# A nanobody at the arginine-edged surface of a TrmB-type regulator

An arginine near the end of a helix marked this binding site, offering a positive charge, a long hydrocarbon stem and a backbone able to make hydrogen bonds. It belonged to a TrmB N-terminal domain-containing transcription regulator from an unclassified Candidatus Bathyarchaeota archaeon, and the sequence used may be a single domain of that protein. All structures and binding outcomes here were predicted from modeled interfaces, not measured.

Target sequence: MLYVKRGSGFCMPLSKFEALVLMALAREGPLTITGIRRHTGISPSAVYTAVRGLRVKGLVVEEQEKEFPFRRFITATEKGLKVAGLLRDVEKLLQGG

Starting nanobody (VHH): EVQLVESGGGLVQPGGSLRLSCAASGFTFSYAAMSWVRQAPGKGLEWVSYINWFDGTINYADSVKGRFTISRDNSKNTLYLQMNSLRAEDTASYYCARGRRSYYILLVWGQGTLVTVSS

Predicted complex (target, then binder):
């Protein structure tokens, strides 16, 4: 995806897998790693890498349940939800309408 | 602080209609999935309807399909439930909530608004 060429140049804001994971979290709400794999269909290592990248960008957090079985959930931040909404809108425009 | 304030309840005759509203604040409403739930006197919570912000998916409990319509107005941070063809069994306190059915514990819900369907 190309951005405006003014300023520091062009870059992809998210990888393909980061976008897929973020959009799954926006649609479904919090998910475990297994849930993310189920909804995205990508490999475990790709999910792990994408989640790490999203976390570095402030788009997701990991939260642990306070009660048994203490599962770990990946949750989109407010910023992550906004980014997911923008990605959805881009997809709608590209699909035509 | 997240707040949800329901309104629009009241006494209505069978076959009548009511429109419930839920004013939301303290979070980005347009990026939230929202539900209506109800609790009849002496009974547990019953999920009524859900609307997804991301893909627009809407779901209803079988008991209200065809009679109730969920909608939202993101510019007013407001969730709505249009209830038509009301029946005595619809008598309940109605709550709006942030979240979806499958997560069981809704994050925030208010004091509710009472709907009484009675002759």
């Amino acid at each position: 995806m190309l951005y405006v060429k003014r300023g520091s140049g062009f870059c992809m804001p998210l990888s393909k897998f980061e976008a897929l994971v973020l959009m799954a979290l926006a649609r479904e709400g919090p998910l475990t790693i297994t849930g993310i794999r189920r909804h995205t269909g990508i490999s475990p290592s790709a999910v792990y890498t994408a989640v790490r990248g999203l976390r570095v960008k402030g788009l997701v957090v990991e939260e642990q349940e306070k009660e048994f079985p203490f599962r770990r959930f990946i949750t989109a931040t407010e910023k992550g939800l906004k980014v997911a909404g923008l990605l959805r809108d881009v997809e709608k425009l590209l699909q035509g309408g | 602080e997240v707040q949800l304030v329901e309104s629009g309840g009241g006494l209505v005759q069978p076959g009548g209609s009511l429109r419930l509203s839920c004013a939301a604040s303290g979070f980005t409403f347009s990026y939230a999935a929202m539900s209506w739930v109800r609790q009849a006197p002496g009974k547990g919570l019953e999920w009524v309807s859900y609307i997804n912000w991301f893909d627009g998916t809407i779901n209803y409990a079988d008991s209200v399909k065809g009679r109730f319509t969920i909608s939202r107005d993101n510019s007013k941070n407001t969730l709505y439930l249009q209830m038509n063809s009301l029946r005595a069994e619809d008598t309940a306190s109605y709550y709006c909530a942030r979240g979806r059915r499958s997560y069981y514990i809704l994050l925030v819900w208010g004091q509710g608004t009472l709907v009484t369907v009675s002759s």

Residues are numbered sequentially along each chain, without an antibody numbering scheme. The arginine was the target's Arg27, in a helix with Met23, Ala26 and Glu28 that led into a loop at Gly29 and Pro30. A second helical stretch supplied Glu78, Leu81, Lys82, Ala84, Gly85 and Arg88.

Each variant was built on, and compared with, the best design so far, called the current lead. Mutated residues always belong to the nanobody.

## 1. F54T+D55G

Both mutations lay in CDR2. Phe54 had packed against the target's Met23, Ala26, Arg27, Ala84 and Arg88, with its backbone hydrogen-bonded to Arg88. Asp55 had rested against Arg27 and formed a salt bridge with it.

The pair was predicted to be severely damaging, and no reliable binding pose emerged. Losing a broad aromatic surface, losing a complementary charge and loosening the loop with glycine could each have contributed.

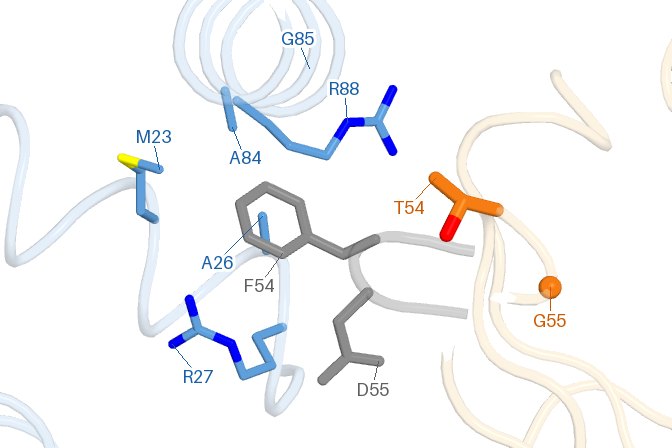
F54T+D55G laid onto the earlier pose near target Met23, Arg27 and Arg88, with old side chains in gray, new ones in orange and target residues in blue. These views use one predicted model apiece and draw its polar contacts as dashes; the text counts only contacts that most of the models share.

## 2. Y31F+F54Y

This variant removed a hydroxyl from one ring and added one to another. Tyr31, in CDR1, had lain against the target's Leu81 and Lys82, while Phe54 had spanned the two helices.

Predicted binding was greatly reduced, and the complex could not be modeled with confidence. A hydroxyl at position 54 may have been hard to fit among closely packed neighbors, but the mutation at 31 could not be excluded as a cause.

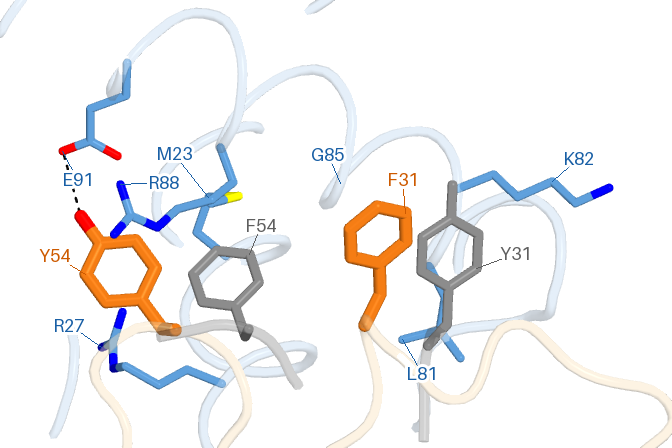
Y31F+F54Y with target Met23, Arg27, Leu81, Lys82 and Arg88.

## 3. I105K

Ile105, in CDR3, had made no consistent contact with the target. Lysine replaced its branched hydrocarbon with a flexible, positively charged chain.

Predicted affinity rose, and the variant became the current lead. Lys105 only grazed the target's Glu67. A loose attraction to that acidic neighborhood was plausible, although so faint a contact explained little.

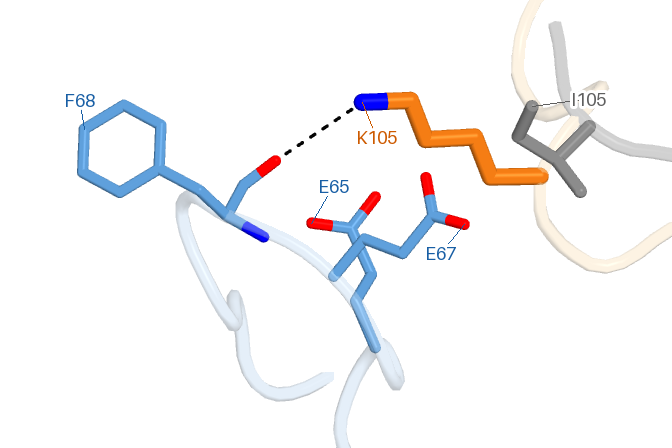
I105K near target Glu65, Glu67 and Phe68, with the old binder laid onto the new pose.

## 4. Y31L+L106I

Leucine replaced the Tyr31 ring that had packed on the target's Leu81 and Lys82. In CDR3, Leu106, which had no steady partner, became isoleucine.

Together the mutations were predicted to be harmful, and neither was kept. Leu31 reached only Leu81, and Ile106 found no partner. The pose shifted, costing the nanobody's Trp53 its backbone hydrogen bond to the target's Arg88. New contacts from Tyr50 and Asn52 to target Arg27, and from Tyr103 to target Arg38, apparently did not compensate. Either mutation could have caused the shift.

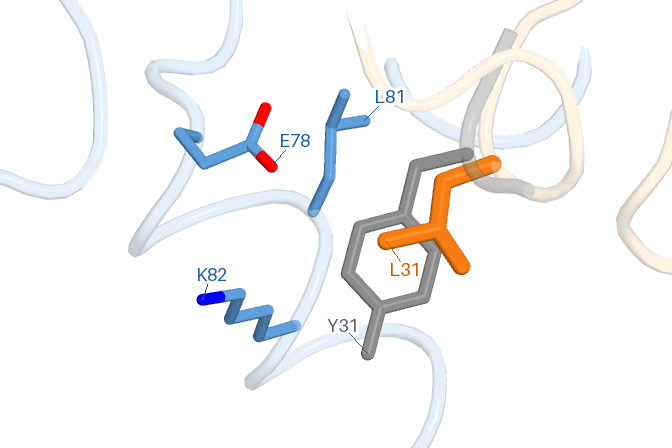
Y31L beside target Glu78, Leu81 and Lys82.

## 5. W53F+D55E

Trp53, in CDR2, had covered the target's Ala26, Leu81 and Gly85, making hydrogen bonds to the Ala26 backbone and, through its own backbone, to Arg88. Asp55 had lain against Arg27. The mutations preserved aromatic character and negative charge, respectively.

Predicted affinity fell steeply, leaving no credible pose. Phenylalanine lacked the breadth and ring NH of tryptophan, and glutamate placed its charge one carbon farther out. Shape therefore seemed to matter beyond chemical class at one or both positions.

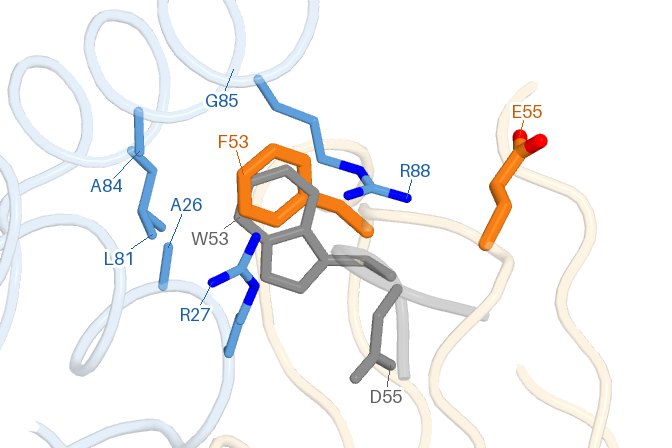
W53F+D55E with target Ala26, Arg27, Leu81, Gly85 and Arg88.

## 6. L106P

Proline was introduced at Leu106, a CDR3 residue without a lasting target contact in the current lead.

The mutation was predicted to be damaging and was dropped. Pro106 made no steady contact either, yet the pose moved and the Trp53 backbone again lost its bond to the target's Arg88. Proline restricts backbone geometry, so it may have acted indirectly by reshaping CDR3.

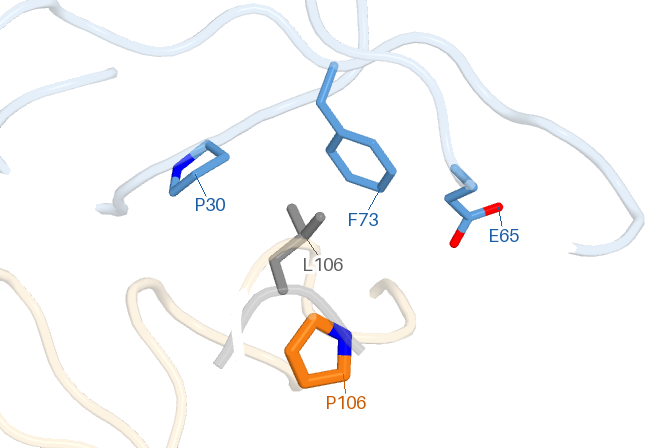
L106P near target Pro30, Glu65 and Phe73.

## 7. F54S

Serine alone replaced Phe54, whose ring had touched the target's Met23, Ala26, Arg27, Ala84 and Arg88.

Predicted binding was sharply reduced, with no dependable pose. This single mutation isolated the importance of position 54. The ring probably joined nonpolar surfaces from both helices, including the arginine stems, which a small polar side chain could not do.

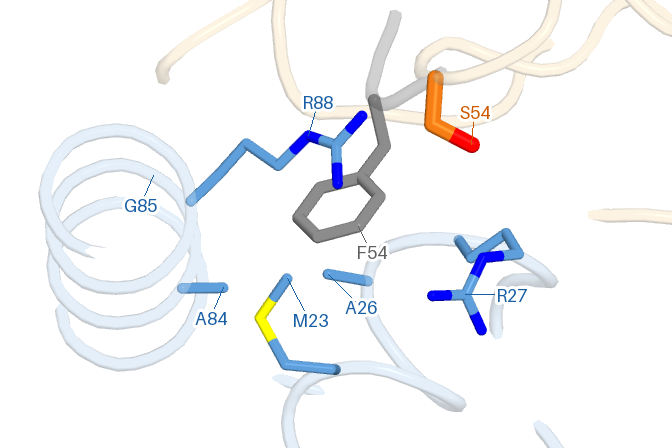
F54S among target Met23, Ala26, Arg27, Ala84 and Arg88.

## 8. Y31L+Y103Q

Tyr31, which had packed on the target's Leu81 and Lys82, was again changed to leucine. Glutamine replaced Tyr103 in CDR3, which had merely brushed the target's Glu28, Pro30, Leu31 and Phe73.

The combination was predicted to be advantageous, and both mutations joined Lys105 in the current lead. The nanobody's Leu31 retained both of tyrosine's partners. Gln103 packed on target Gly29 and hydrogen-bonded to the backbone at Glu28 and Pro30. A flexible amide plausibly suited this exposed backbone better than a bulky ring, though neither mutation was tried alone.

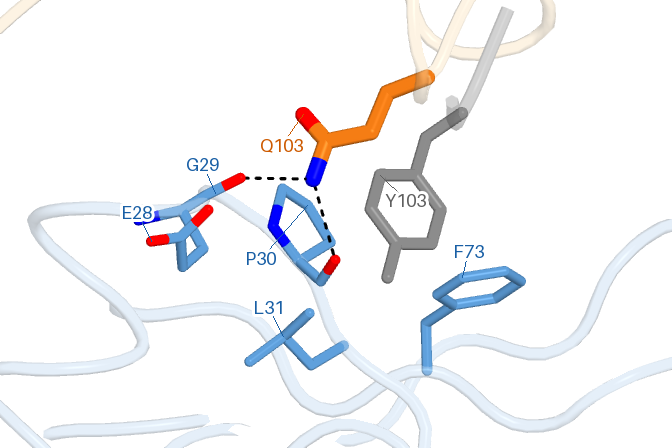
Y103Q beside target Glu28, Gly29 and Pro30.

## 9. R100P+K105A

Two positive charges were removed from CDR3. Arg100 had formed a salt bridge with the target's Glu28, whereas Lys105 had only skimmed Glu65.

This variant was predicted to be very harmful. Pro100 packed on target Pro30, and Ala105 had no stable contact. In the shifted pose, Tyr50 gained a hydrogen bond to the target's Arg27 backbone, but Gln103 lost its Glu28 bond and Gly29 packing. The missing salt bridge and a stiffened loop were likely causes, although the share due to K105A was unresolved.

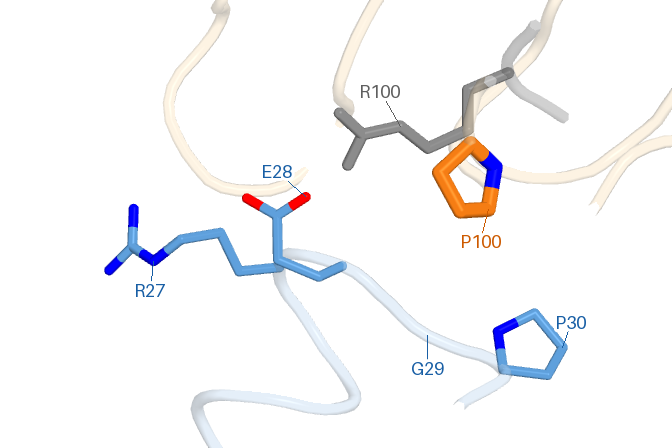
R100P with target Arg27, Glu28, Gly29 and Pro30.

## 10. A33H+L107T

Neither Ala33 in CDR1 nor Leu107 in CDR3 had steadily touched the target. Both received more polar side chains.

Predicted binding was improved, and this variant took over as the current lead. His33 packed against the target's Arg27 and hydrogen-bonded to the backbone of Ala26 and Arg27, while Thr107 made no regular contact. Gln103 gave up its Glu28 bond and Gly29 packing, and Leu106 lost a contact it had by then made with target Pro30. Histidine's fit against the helix end offered the most direct explanation, but an indirect contribution from threonine remained possible.

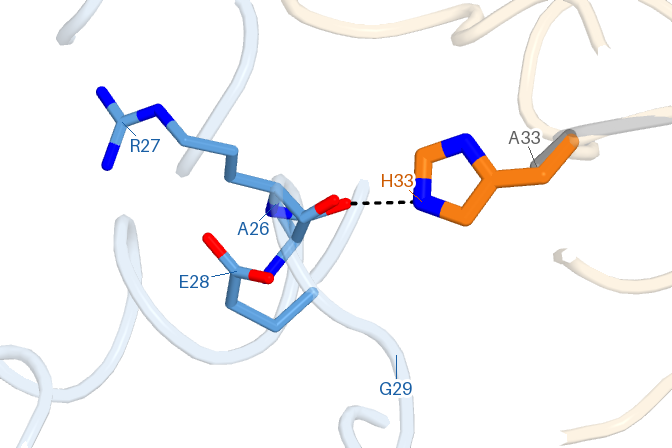
A33H beside target Ala26, Arg27 and Glu28.

## 11. W53V+F54D

Both adjacent CDR2 rings were replaced. Trp53 had packed on the target's Ala26, Leu81 and Gly85, and Phe54 on Met23, Ala26, Arg27, Ala84 and Arg88.

Predicted affinity fell drastically, and the nanobody could not be placed with confidence. Although aspartate might seem suited to two nearby arginines, any attraction was apparently insufficient to replace the packing of two rings.

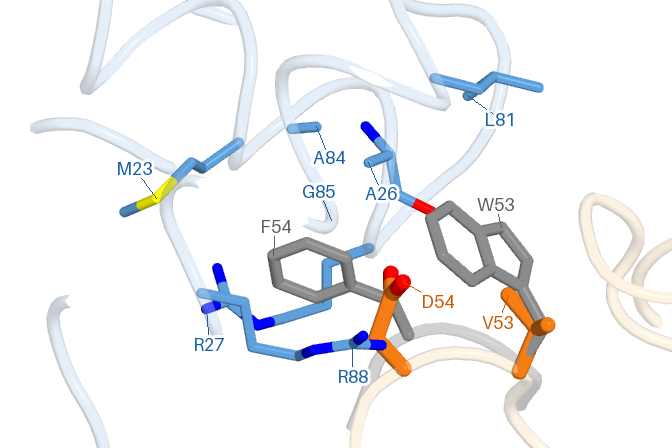
W53V+F54D laid onto the earlier pose near target Met23, Ala26, Arg27, Leu81 and Arg88.

## 12. L31Q

The nanobody's Leu31, resting on the target's Leu81 and Lys82, was exchanged for glutamine, which is similar in size but polar.

The exchange was predicted to be harmful, so leucine stayed. Gln31 still touched Leu81 but no longer packed on Lys82. An amide was probably a poorer match for a patch formed by a leucine and the hydrocarbon stem of a lysine.

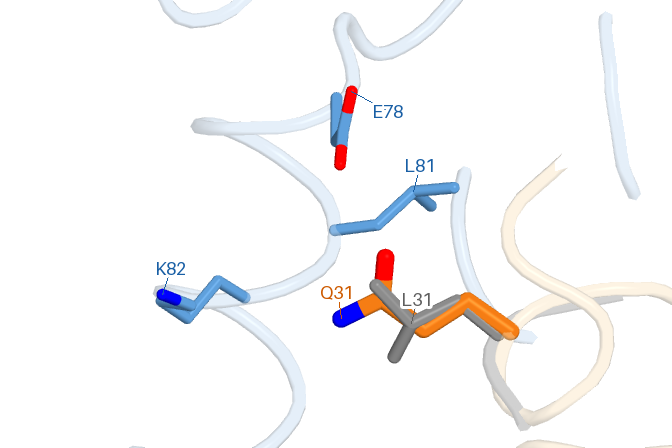
L31Q with target Glu78, Leu81 and Lys82.

## 13. D55R

Arginine reversed the charge of Asp55, which had been salt-bridged to the target's Arg27.

The reversal was predicted to be highly damaging, and no convincing pose remained. It presumably turned attraction into repulsion while adding considerable bulk next to Phe54.

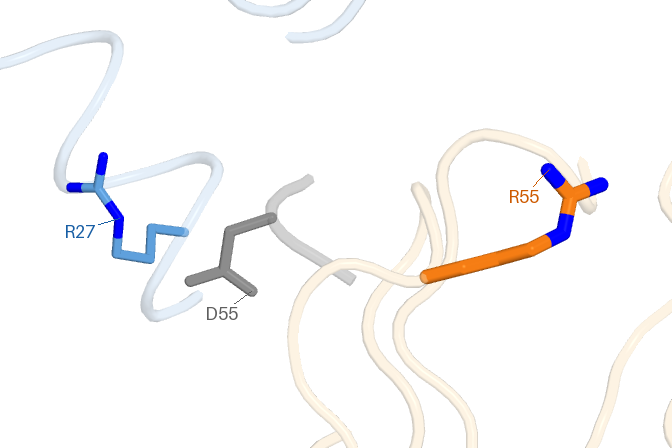
D55R laid onto the earlier pose beside target Arg27.

## 14. H33V

Valine replaced His33, which had packed on the target's Arg27 and bonded to the backbone at Ala26 and Arg27.

Predicted binding was greatly reduced. Val33 scarcely reached either residue, and its side chain could not form hydrogen bonds. This supported a direct role for histidine. Since earlier leads had managed with alanine, valine's branched shape may have imposed an additional cost.

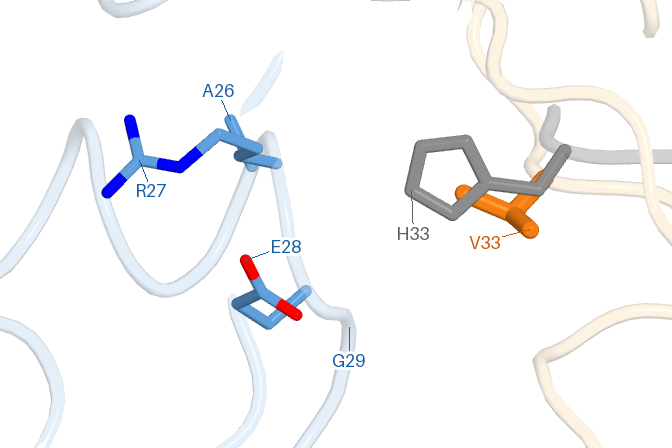
H33V near target Ala26, Arg27 and Glu28.

## 15. F54N+D55E

Asparagine replaced Phe54, which had bridged the target's helices from Met23 and Arg27 to Ala84 and Arg88. Glutamate lengthened Asp55, the salt-bridge partner of Arg27.

A steep fall in predicted affinity followed, without a trustworthy pose. As with serine, a small polar residue at 54 probably left the nonpolar surface uncovered. Glutamate's own effect remained uncertain, because it appeared only alongside a mutation of a neighboring ring.

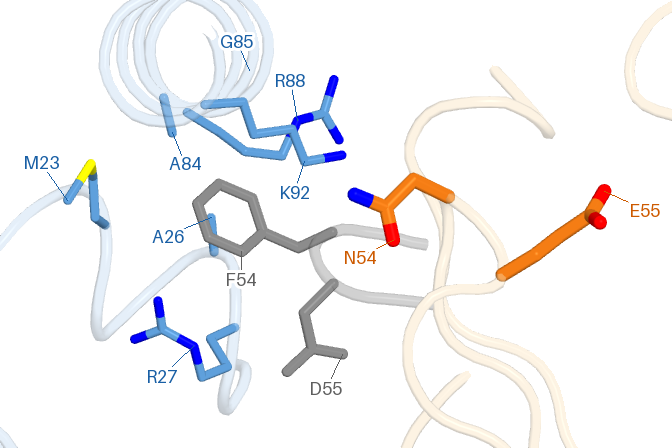
F54N+D55E laid onto the earlier pose near target Met23, Arg27, Ala84 and Arg88.

## 16. W53S

Serine alone replaced Trp53, which had lain across the target's Ala26, Leu81 and Gly85.

This mutation was predicted to be severely harmful. Ser53 lost that packing and made only a glancing contact with target Arg88. Alanine and glycine leave room on a helix surface for a broad ring, and serine was probably far too small to fill it.

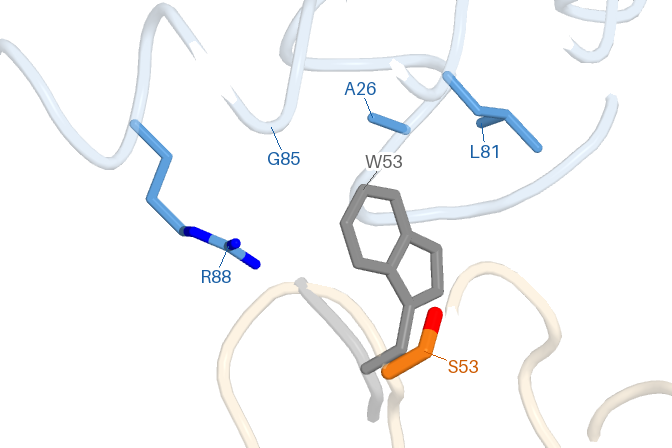
W53S with target Ala26, Leu81, Gly85 and Arg88.

## The resulting design

The best design overall was variant 10, carrying Y31L+A33H+Y103Q+I105K+L107T. Its predicted binding was greatly improved over the start, and its interface was modeled with moderate confidence.

Final nanobody: EVQLVESGGGLVQPGGSLRLSCAASGFTFSLAHMSWVRQAPGKGLEWVSYINWFDGTINYADSVKGRFTISRDNSKNTLYLQMNSLRAEDTASYYCARGRRSQYKLTVWGQGTLVTVSS

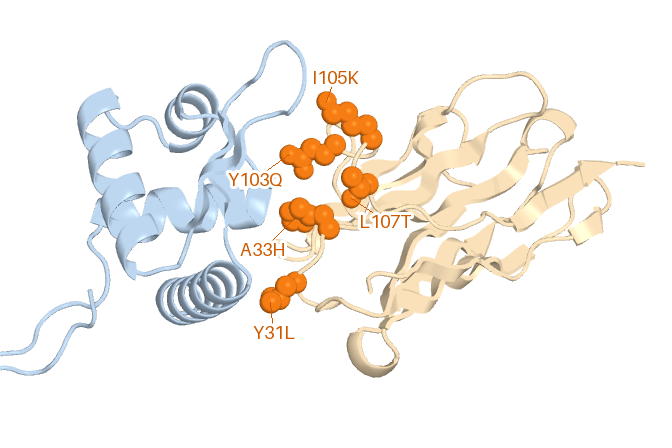
The whole final complex, with the target in pale blue, the nanobody in pale orange and side chains that differ from the start as orange spheres.

## What this target wants from a binder

The predictions favored an aromatic core in CDR2, with Trp53 over the target's Ala26, Leu81 and Gly85, and Phe54 between Met23, Ala26, Arg27, Ala84 and Arg88. Around it, they favored engaging target Arg27 in several ways: Asp55 paired with its charge, His33 packed against it, and His33 and Asn52 bonded to its backbone.

At the edges, the models preferred leucine to glutamine at 31, against the target's Leu81 and Lys82. They also retained Arg100 opposite target Glu28 and a hydrogen bond from Thr28, never varied, to target Glu78. Gln103, Lys105 and Thr107 arrived in improved variants, but their roles were less clear, and Lys105 ended up near the like charge of target Arg71.

The predictions argued against small polar residues at 53 or 54, a positive charge at 55, valine at 33, and proline at 106 or, less certainly, at 100. Even conservative mutations within positions 53 to 55 fared poorly in the combinations tried, so the models favored keeping that core intact and seeking gains in the neighboring loops.